The surface covered by the binder was built mostly of helices and their adjoining loops, and it mixed aliphatic and aromatic side chains with several glutamates. It belonged to an ArsR family transcriptional regulator from Herpetosiphon, and the binder was a nanobody. All structures and effects described here came from computational prediction, and real binding may differ.

Target sequence: MDKHIKTIAQLNRLVHEPVRLQVMSYLATVDEADFLYLMNELELTQGNLGSHMSKLEAEGYISVTKEFVARRPRTSYRLTSDGKVAIKQYWRLMRSIASDVND

Starting nanobody: QVQLQESGGGLVQPGGSLRLSCAASGSTISRYLMGWYRQAPGKQREPVAISILPSTTFYAEPVKGRFTISRDNAQNKVYLQMNSLKPEDTAVYYCWLFDARRRSFSWGQGTQVTVSS

Co-folded model of the target and the binder:
């Protein structure tokens, strides 16, 4: 069996989605990000982004903090330990696929 | 499906500059997840620059401060500006992007960059 086909089949399907991949990749570079920032940067509706974040939280890849800052609600996110492992493994698999193309 | 074509490679002296271009066709590019990899002779491909969000980019340590990724969404192009080039930068440079419609990555065929006296 082609090594690339086997490796592609191992891709994390929750992470292998445009919005969720960008969110997790970004959160891997920062300590936290808030909902409004992500909504602006990704140019998504509140419902669309919220649906993706709910899926990541349900899988245990992000943690959610809800608080009030200056009497306004603020929702922010961080990767969990599982989330950090998942995104590192995703990019490791993608680099492996790219490296093996010439072999 | 999205097809990618790199250009702008060539021979340059150490300390010189090159601007690589990657033209996308077949679909509107995502402006969020795209990047560049390179492969030197006898070595594995390594990441160079990854545009994660419009305002957020990762650069590999050997190129930090010398290379800049950018994009032109109107022309469906991604660029890599390479300054202060060193012999160690000699490699084939590949662009890639995430095809949001097919939920898959598209890879270019590469462009050669040679830094030599």
């Amino acid at each position: 069996m082609d090594k690339h086909i086997k490796t592609i089949a191992q891709l994390n399907r929750l992470v292998h989605e445009p919005v969720r991949l960008q969110v997790m990749s970004y959160l891997a570079t920062v300590d936290e990000a808030d909902f409004l920032y992500l909504m602006n940067e990704l140019e998504l509706t509140q419902g669309n982004l919220g649906s993706h974040m709910s899926k990541l939280e349900a899988e245990g890849y992000i943690s959610v903090t809800k608080e009030f800052v200056a009497r306004r609600p603020r929702t922010s996110y961080r990767l969990t330990s599982d989330g950090k492992v998942a995104i590192k493994q995703y990019w490791r698999l993608m680099r492996s696929i790219a490296s093996d193309v010439n072999d | 499906q999205v097809q990618l074509q790199e250009s702008g490679g060539g021979l340059v002296q150490p300390g010189g500059s090159l601007r690589l271009s990657c033209a996308a066709s077949g679909s509107t590019i995502s402006r969020y997840l795209m990047g560049w990899y390179r492969q030197a002779p006898g070595k594995q491909r390594e990441p160079v620059a990854i545009s994660i969000l419009p305002s957020t980019t990762f650069y590999a340590e050997p190129v930090k401060g010398r290379f800049t990724i950018s994009r032109d969404n109107a022309q469906n192009k991604v660029y890599l500006q390479m300054n202060s080039l060193k012999p160690e930068d000699t490699a084939v440079y590949y662009c890639w992007l995430f095809d949001a419609r097919r939920r898959s990555f598209s890879w270019g065929q590469g462009t050669q960059v040679t830094v030599s006296s």

Residues are numbered sequentially along each chain, without an antibody numbering scheme, and every mutation is in the binder.

At the start, the binder's CDR1 offered Arg31 to the target's Glu43, CDR2 lay against the target's Tyr26 and Glu41, and CDR3 spanned the target's Pro18, Leu21 and Trp91. This design served as the first lead.

The S30R, P54K, R103A design was predicted to bind better and became the current lead. In a shifted pose, the binder's Arg30 and Lys54 both formed salt bridges with the target's Glu43, where serine and proline had contributed little. Ala103 packed against the target's Ile8, replacing an arginine that had sat near the like-charged target residue Arg20. Better charge matching was a plausible cause, though no single mutation could be credited.

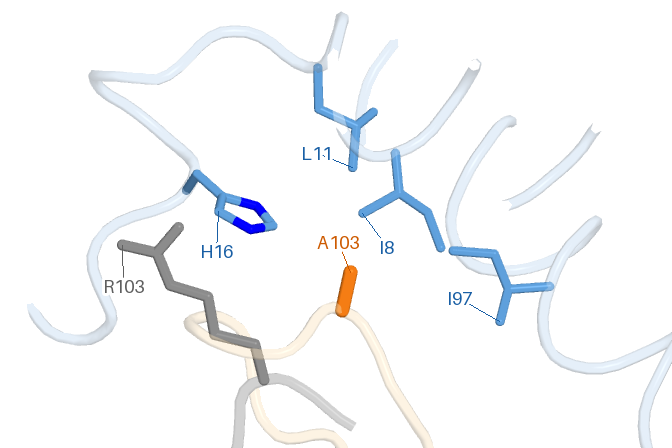
R103A near target Ile8, Leu11 and His16, with the old side chain gray, the new one orange and target residues blue. The close-ups each come from a single predicted structure, whose polar contacts are dashed; the text follows the consensus of the predictions, so the two can differ.

For S55G, T56L, F105M, predicted affinity fell steeply, and no reliable pose emerged. The binder's Ser55 had hydrogen-bonded to the target's Glu41, Thr56 had touched its Tyr26, and Phe105 had covered its Met94, Ile97 and Ala98. Losing a hydroxyl or a rigid ring could each have mattered.

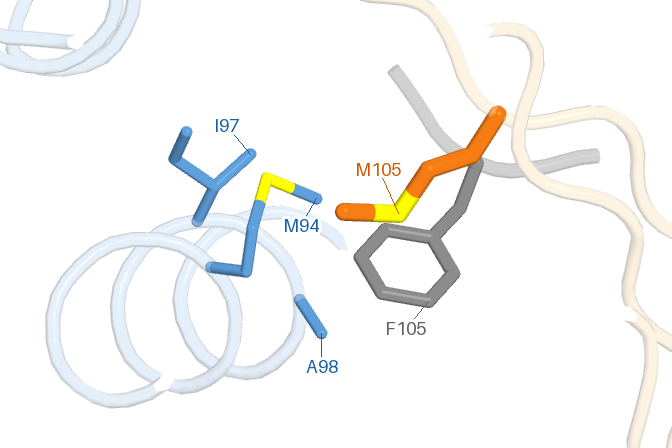
F105M beside target Met94, Ile97 and Ala98.

Once R30Q, I50F and F98A were made, the modelled interaction was severely undermined, leaving no trustworthy pose. Glutamine could not keep Arg30's salt bridge to the target's Glu43, alanine removed the ring against the target's Leu21, Tyr90 and Met94, and Phe50 added bulk beside its Trp91.

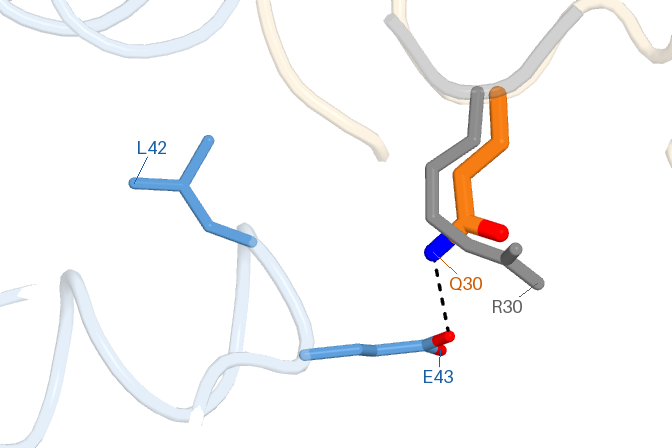
R30Q beside target Leu42 and Glu43.

The R30H, I52Y, A100L design was expected to be far less able to bind, and its placement was uncertain. Histidine, mostly neutral, was probably a poor partner for the target's Glu43. Larger side chains may also have crowded the binder's backbone hydrogen bonds, from Ile52 to the target's Gln22 and from Ala100 to its His16.

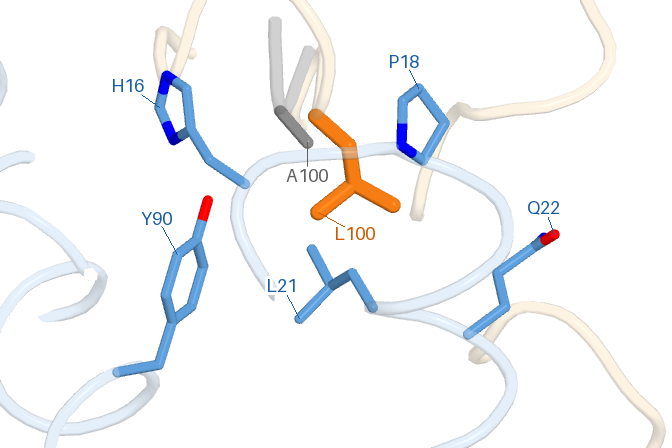
A100L overlaid on the earlier pose, near target His16, Pro18 and Leu21.

With L33V, L53S, R101K, computed affinity dropped sharply and no dependable pose remained. Both binder leucines had made nonpolar contacts, Leu33 with the target's Leu21, Trp91 and Met94, and Leu53 with its Tyr26 and Leu42, which shorter side chains might not reach. Lysine kept the charge with which Arg101 had met the target's Glu17, but changed its shape.

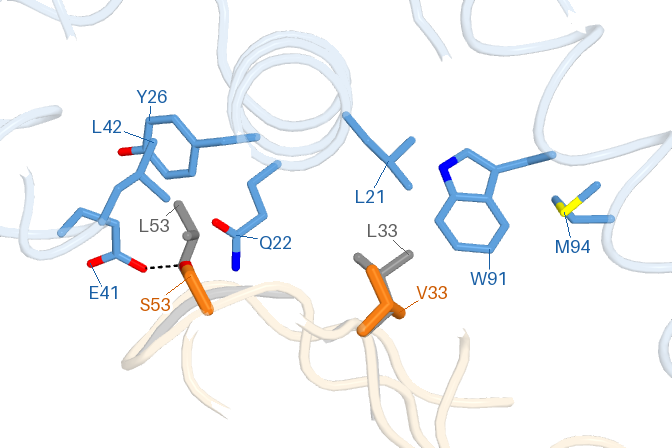
L53S and L33V among target Leu21, Tyr26, Leu42 and Trp91.

Making R31Y and F58Q strengthened the predicted interaction, and both were carried into the current lead. The binder's Tyr31 gave up arginine's hydrogen bond to the backbone of target Leu42 but still packed against target Val19 and Leu44, neighbors that plausibly suited a ring. Gln58 only grazed the target's Thr29, where phenylalanine had rested. The binder's Tyr32 also gained contact with target Pro18.

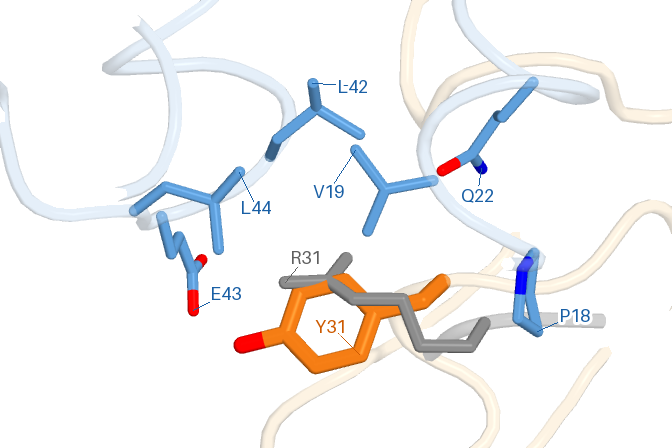
R31Y near target Val19, Leu42 and Leu44.

The Y32H, T56V, R101S design was predicted to bind far less well, without a credible pose. The binder's Tyr32 and Arg101 had both leaned on the target's Pro18, Arg101 had paired with its Glu17, and Thr56 had touched its Tyr26. This design alone could not separate the three effects.

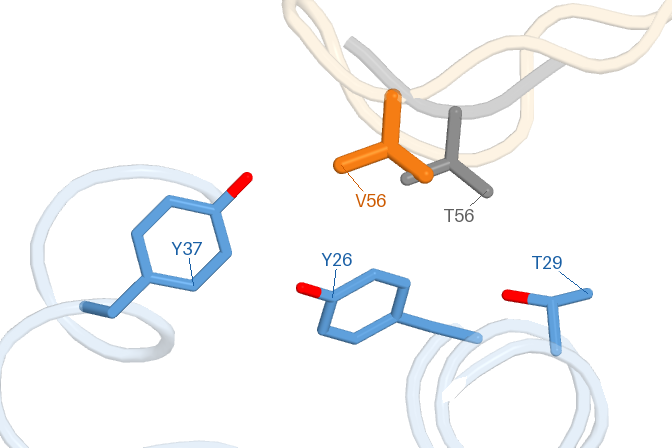
T56V near target Tyr26, Thr29 and Tyr37.

For T56V, T57A, R102S, predicted affinity stayed about level, and the current lead was kept. Valine, shaped much like threonine, preserved the packing on target Tyr26, while binder positions 57 and 102 made no lasting contact before or after. The salt bridge from the binder's Arg101 to target Glu17 disappeared without evident cost.

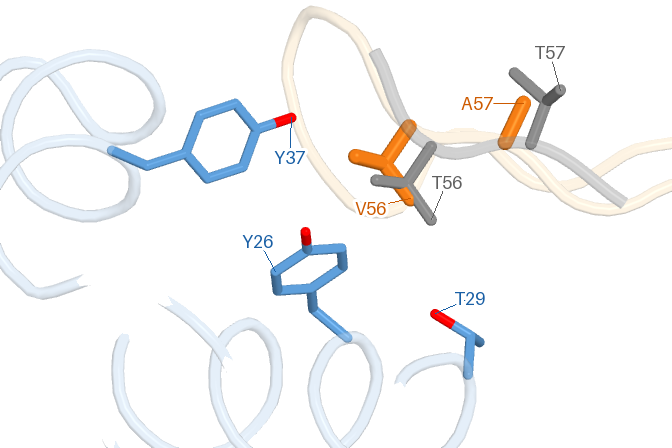
T56V and T57A, with target Tyr26, Thr29 and Tyr37.

Once T56V and R101S were made, the modelled interaction weakened greatly and the pose became unreliable. Since Val56 had just been tolerated, suspicion fell on the loss of the binder's Arg101. Its salt bridge had seemed dispensable, so its packing on target Pro18 or its support of CDR3 may have mattered more.

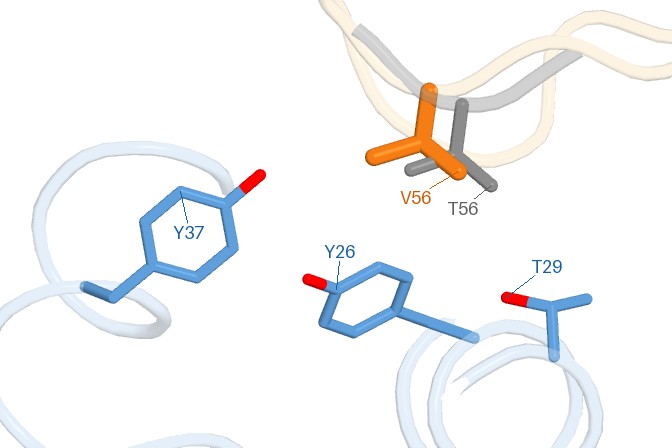
T56V with target Tyr26, Thr29 and Tyr37.

The Y32H, T56V design was expected to bind about as well as the current lead, which stayed in place. Histidine's ring still rested on the target's Pro18, and valine on its Tyr26. This singled out R101S as the damaging mutation in the earlier triple.

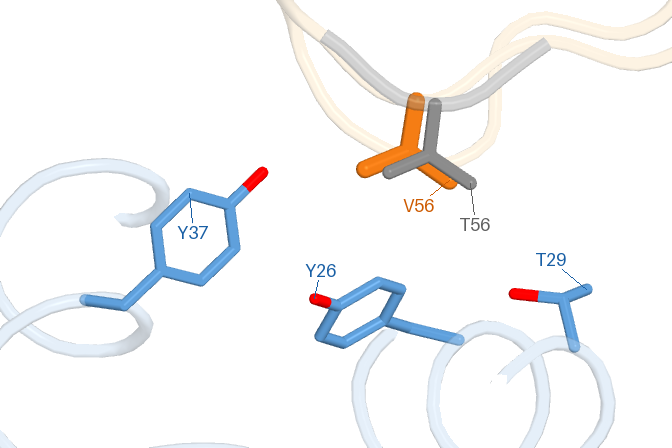
T56V alongside target Tyr26, Thr29 and Tyr37.

For Y31R, K54P, which restored two starting residues, computed affinity fell. The binder's Arg31 hydrogen-bonded to the backbone of target Leu42 and Glu43 but no longer packed against target Val19. Pro54 lost lysine's salt bridge to target Glu43 and scarcely reached Glu41. Either reversal could have been responsible.

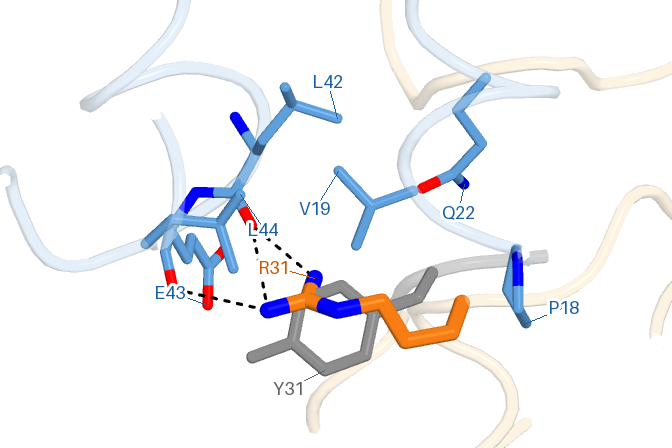
Y31R near target Val19, Leu42, Glu43 and Leu44.

Introducing I50F, I52G and S55D badly undermined the predicted interaction, and no convincing pose was found. Glycine removed the binder side chain lying on target Ser25 and Tyr26, and phenylalanine enlarged the one facing target Trp91. Aspartate put a negative charge where serine had bonded to target Glu41, a likely repulsion.

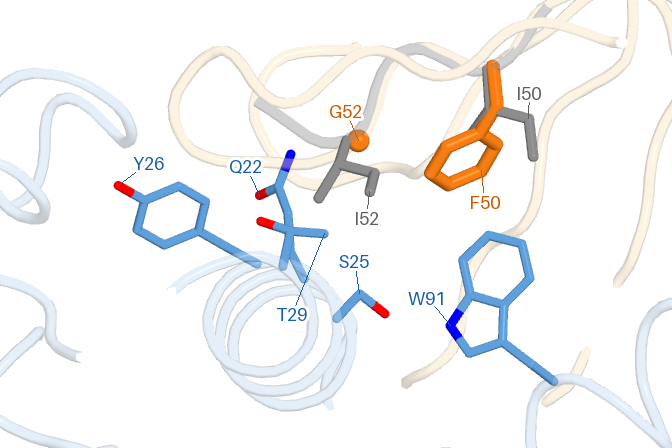
I50F and I52G overlaid on the earlier pose, near target Ser25, Tyr26 and Trp91.

The L33Y, F98W, F105M design was predicted to be much less able to bind, again with an uncertain pose. All three binder positions had touched the target's Met94. Enlarging two while making the third flexible may have disrupted their shared packing, but the individual effects were unresolved.

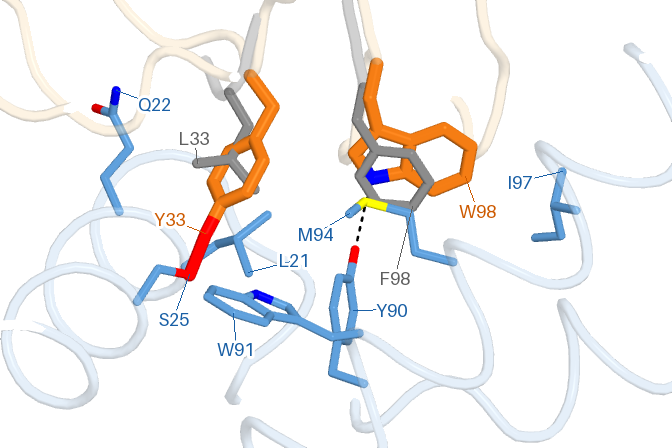
L33Y and F98W among target Leu21, Tyr90, Trp91 and Met94.

With Y32I, A103V, modelled affinity fell steeply and no pose could be trusted. Isoleucine removed the binder's ring from target Pro18, a feature histidine had preserved. Ala103 had only brushed target Ile97, so its contacts said little about valine's effect.

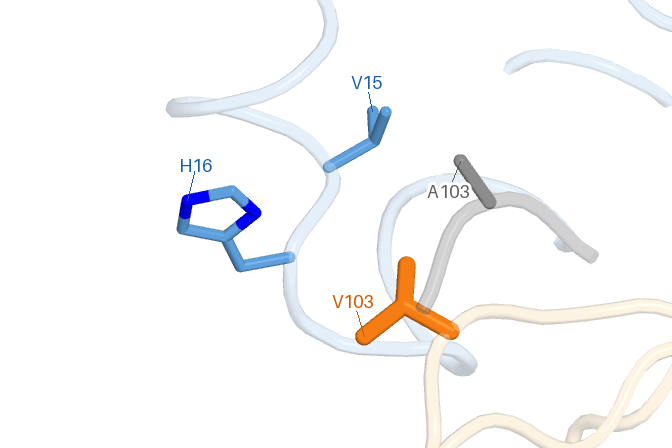
A103V overlaid on the earlier pose, near target Val15 and His16.

Once L53F and R101K were made, the predicted interaction was greatly weakened, with no settled pose. The binder's Leu53 had nestled among target Gln22, Tyr26, Glu41 and Leu42, perhaps too snugly for a ring. Lysine also lacked the flat guanidinium group of Arg101, which had lain by target Glu17 and Pro18.

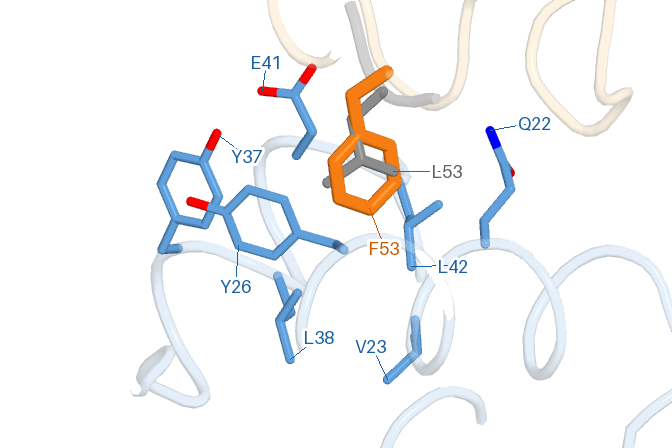
L53F among target Gln22, Tyr26, Glu41 and Leu42.

The Y32R, L53R design was expected to bind far less well, and it adopted a different pose. The binder's Arg32 left target Pro18 and just grazed target Val101, while Arg53 left the leucine's site to bond with the backbone of target Asp100. Long, charged side chains apparently did not suit one or both original sites.

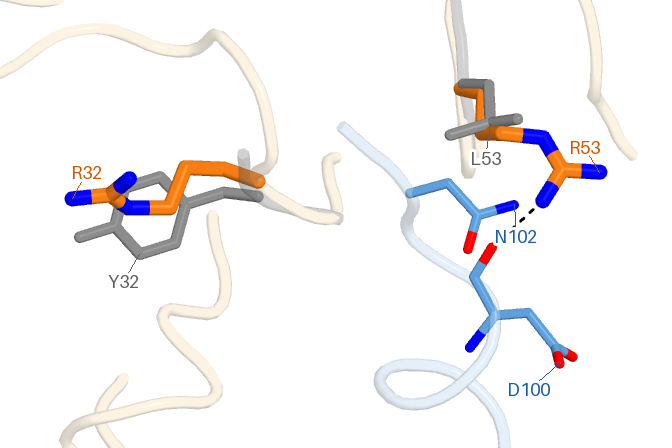
L53R and Y32R near target Asp100 and Asn102, with the earlier binder overlaid.

For K54P, R101G, computed affinity dropped sharply, leaving no reliable pose. The binder lost the side chains that had paired with target Glu43 and Glu17, along with packing on target Pro18. Glycine may also have loosened CDR3.

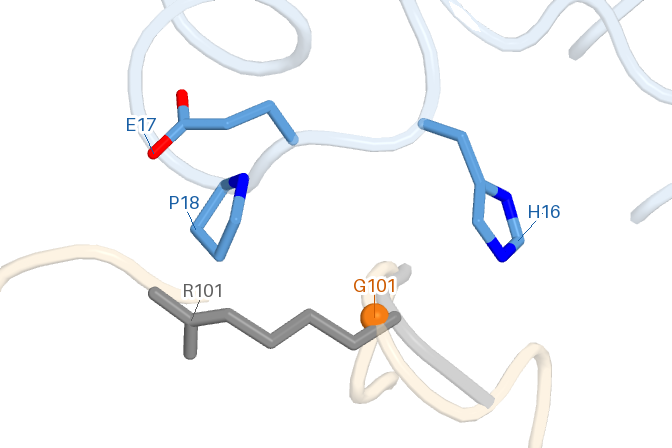
R101G beside target His16, Glu17 and Pro18.

Making T56V, F98W and R102S strengthened the predicted interaction, and this design became the current lead. The binder's Trp98 gave up phenylalanine's contact with target Leu21, kept Tyr90 and Met94, reached Leu11 and Ile97, and added a hydrogen bond to Tyr90. Val56 and Ser102 had earlier been neutral alongside T57A, so the larger ring was the likely source of the gain. Its previous poor showing probably reflected its partners, L33Y and F105M.

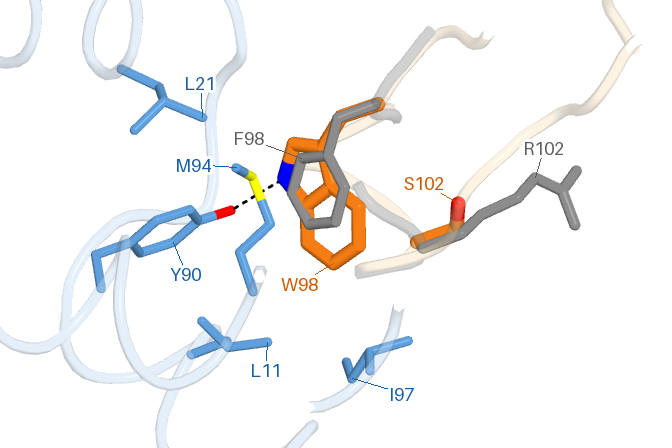
F98W and R102S, with target Leu11, Tyr90, Met94 and Ile97.

That design was the best overall, predicted to bind far better than the start and with a confidently modelled interface. It carried S30R, R31Y, P54K, T56V, F58Q, F98W, R102S and R103A.

Final nanobody: QVQLQESGGGLVQPGGSLRLSCAASGSTIRYYLMGWYRQAPGKQREPVAISILKSVTQYAEPVKGRFTISRDNAQNKVYLQMNSLKPEDTAVYYCWLWDARSASFSWGQGTQVTVSS

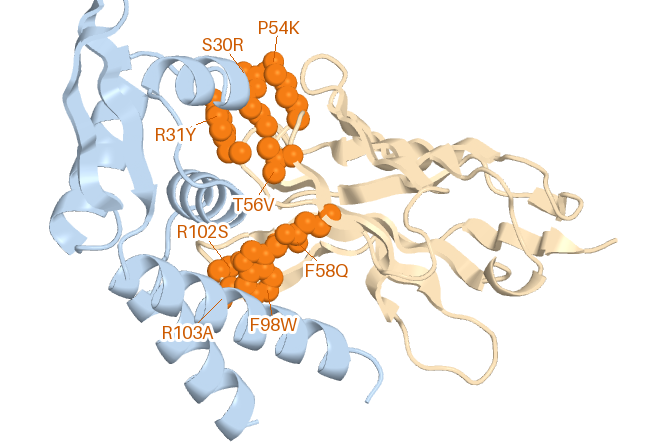
The final complex, with the target pale blue, the binder pale orange and side chains that differ from the start as orange spheres.

Taken together, the predictions favored a binder that met the target's Glu43 with positive charges at positions 30 and 54, and its Glu41 with a small hydrogen-bonding residue at 55. They favored rings at binder positions 31 and 32, against target Val19, Leu44 and Pro18. Over the target's nonpolar helical surface, the preferred binder residues were Trp98 and Phe105 around Met94, with aliphatic Leu33 and Ile50 at Trp91 and Ile52 and Leu53 at Tyr26. Binder position 103 did well with alanine, while 56, 57 and 102 tolerated the mutations to valine, alanine and serine.

The clearest thing to avoid was replacing the binder's Arg101, since every design that did so was predicted to bind far worse. The predictions also disfavored resizing the aliphatic contacts, putting arginines at 32 and 53, or placing an acid beside target Glu41, although those lessons rested on mutations made in combination.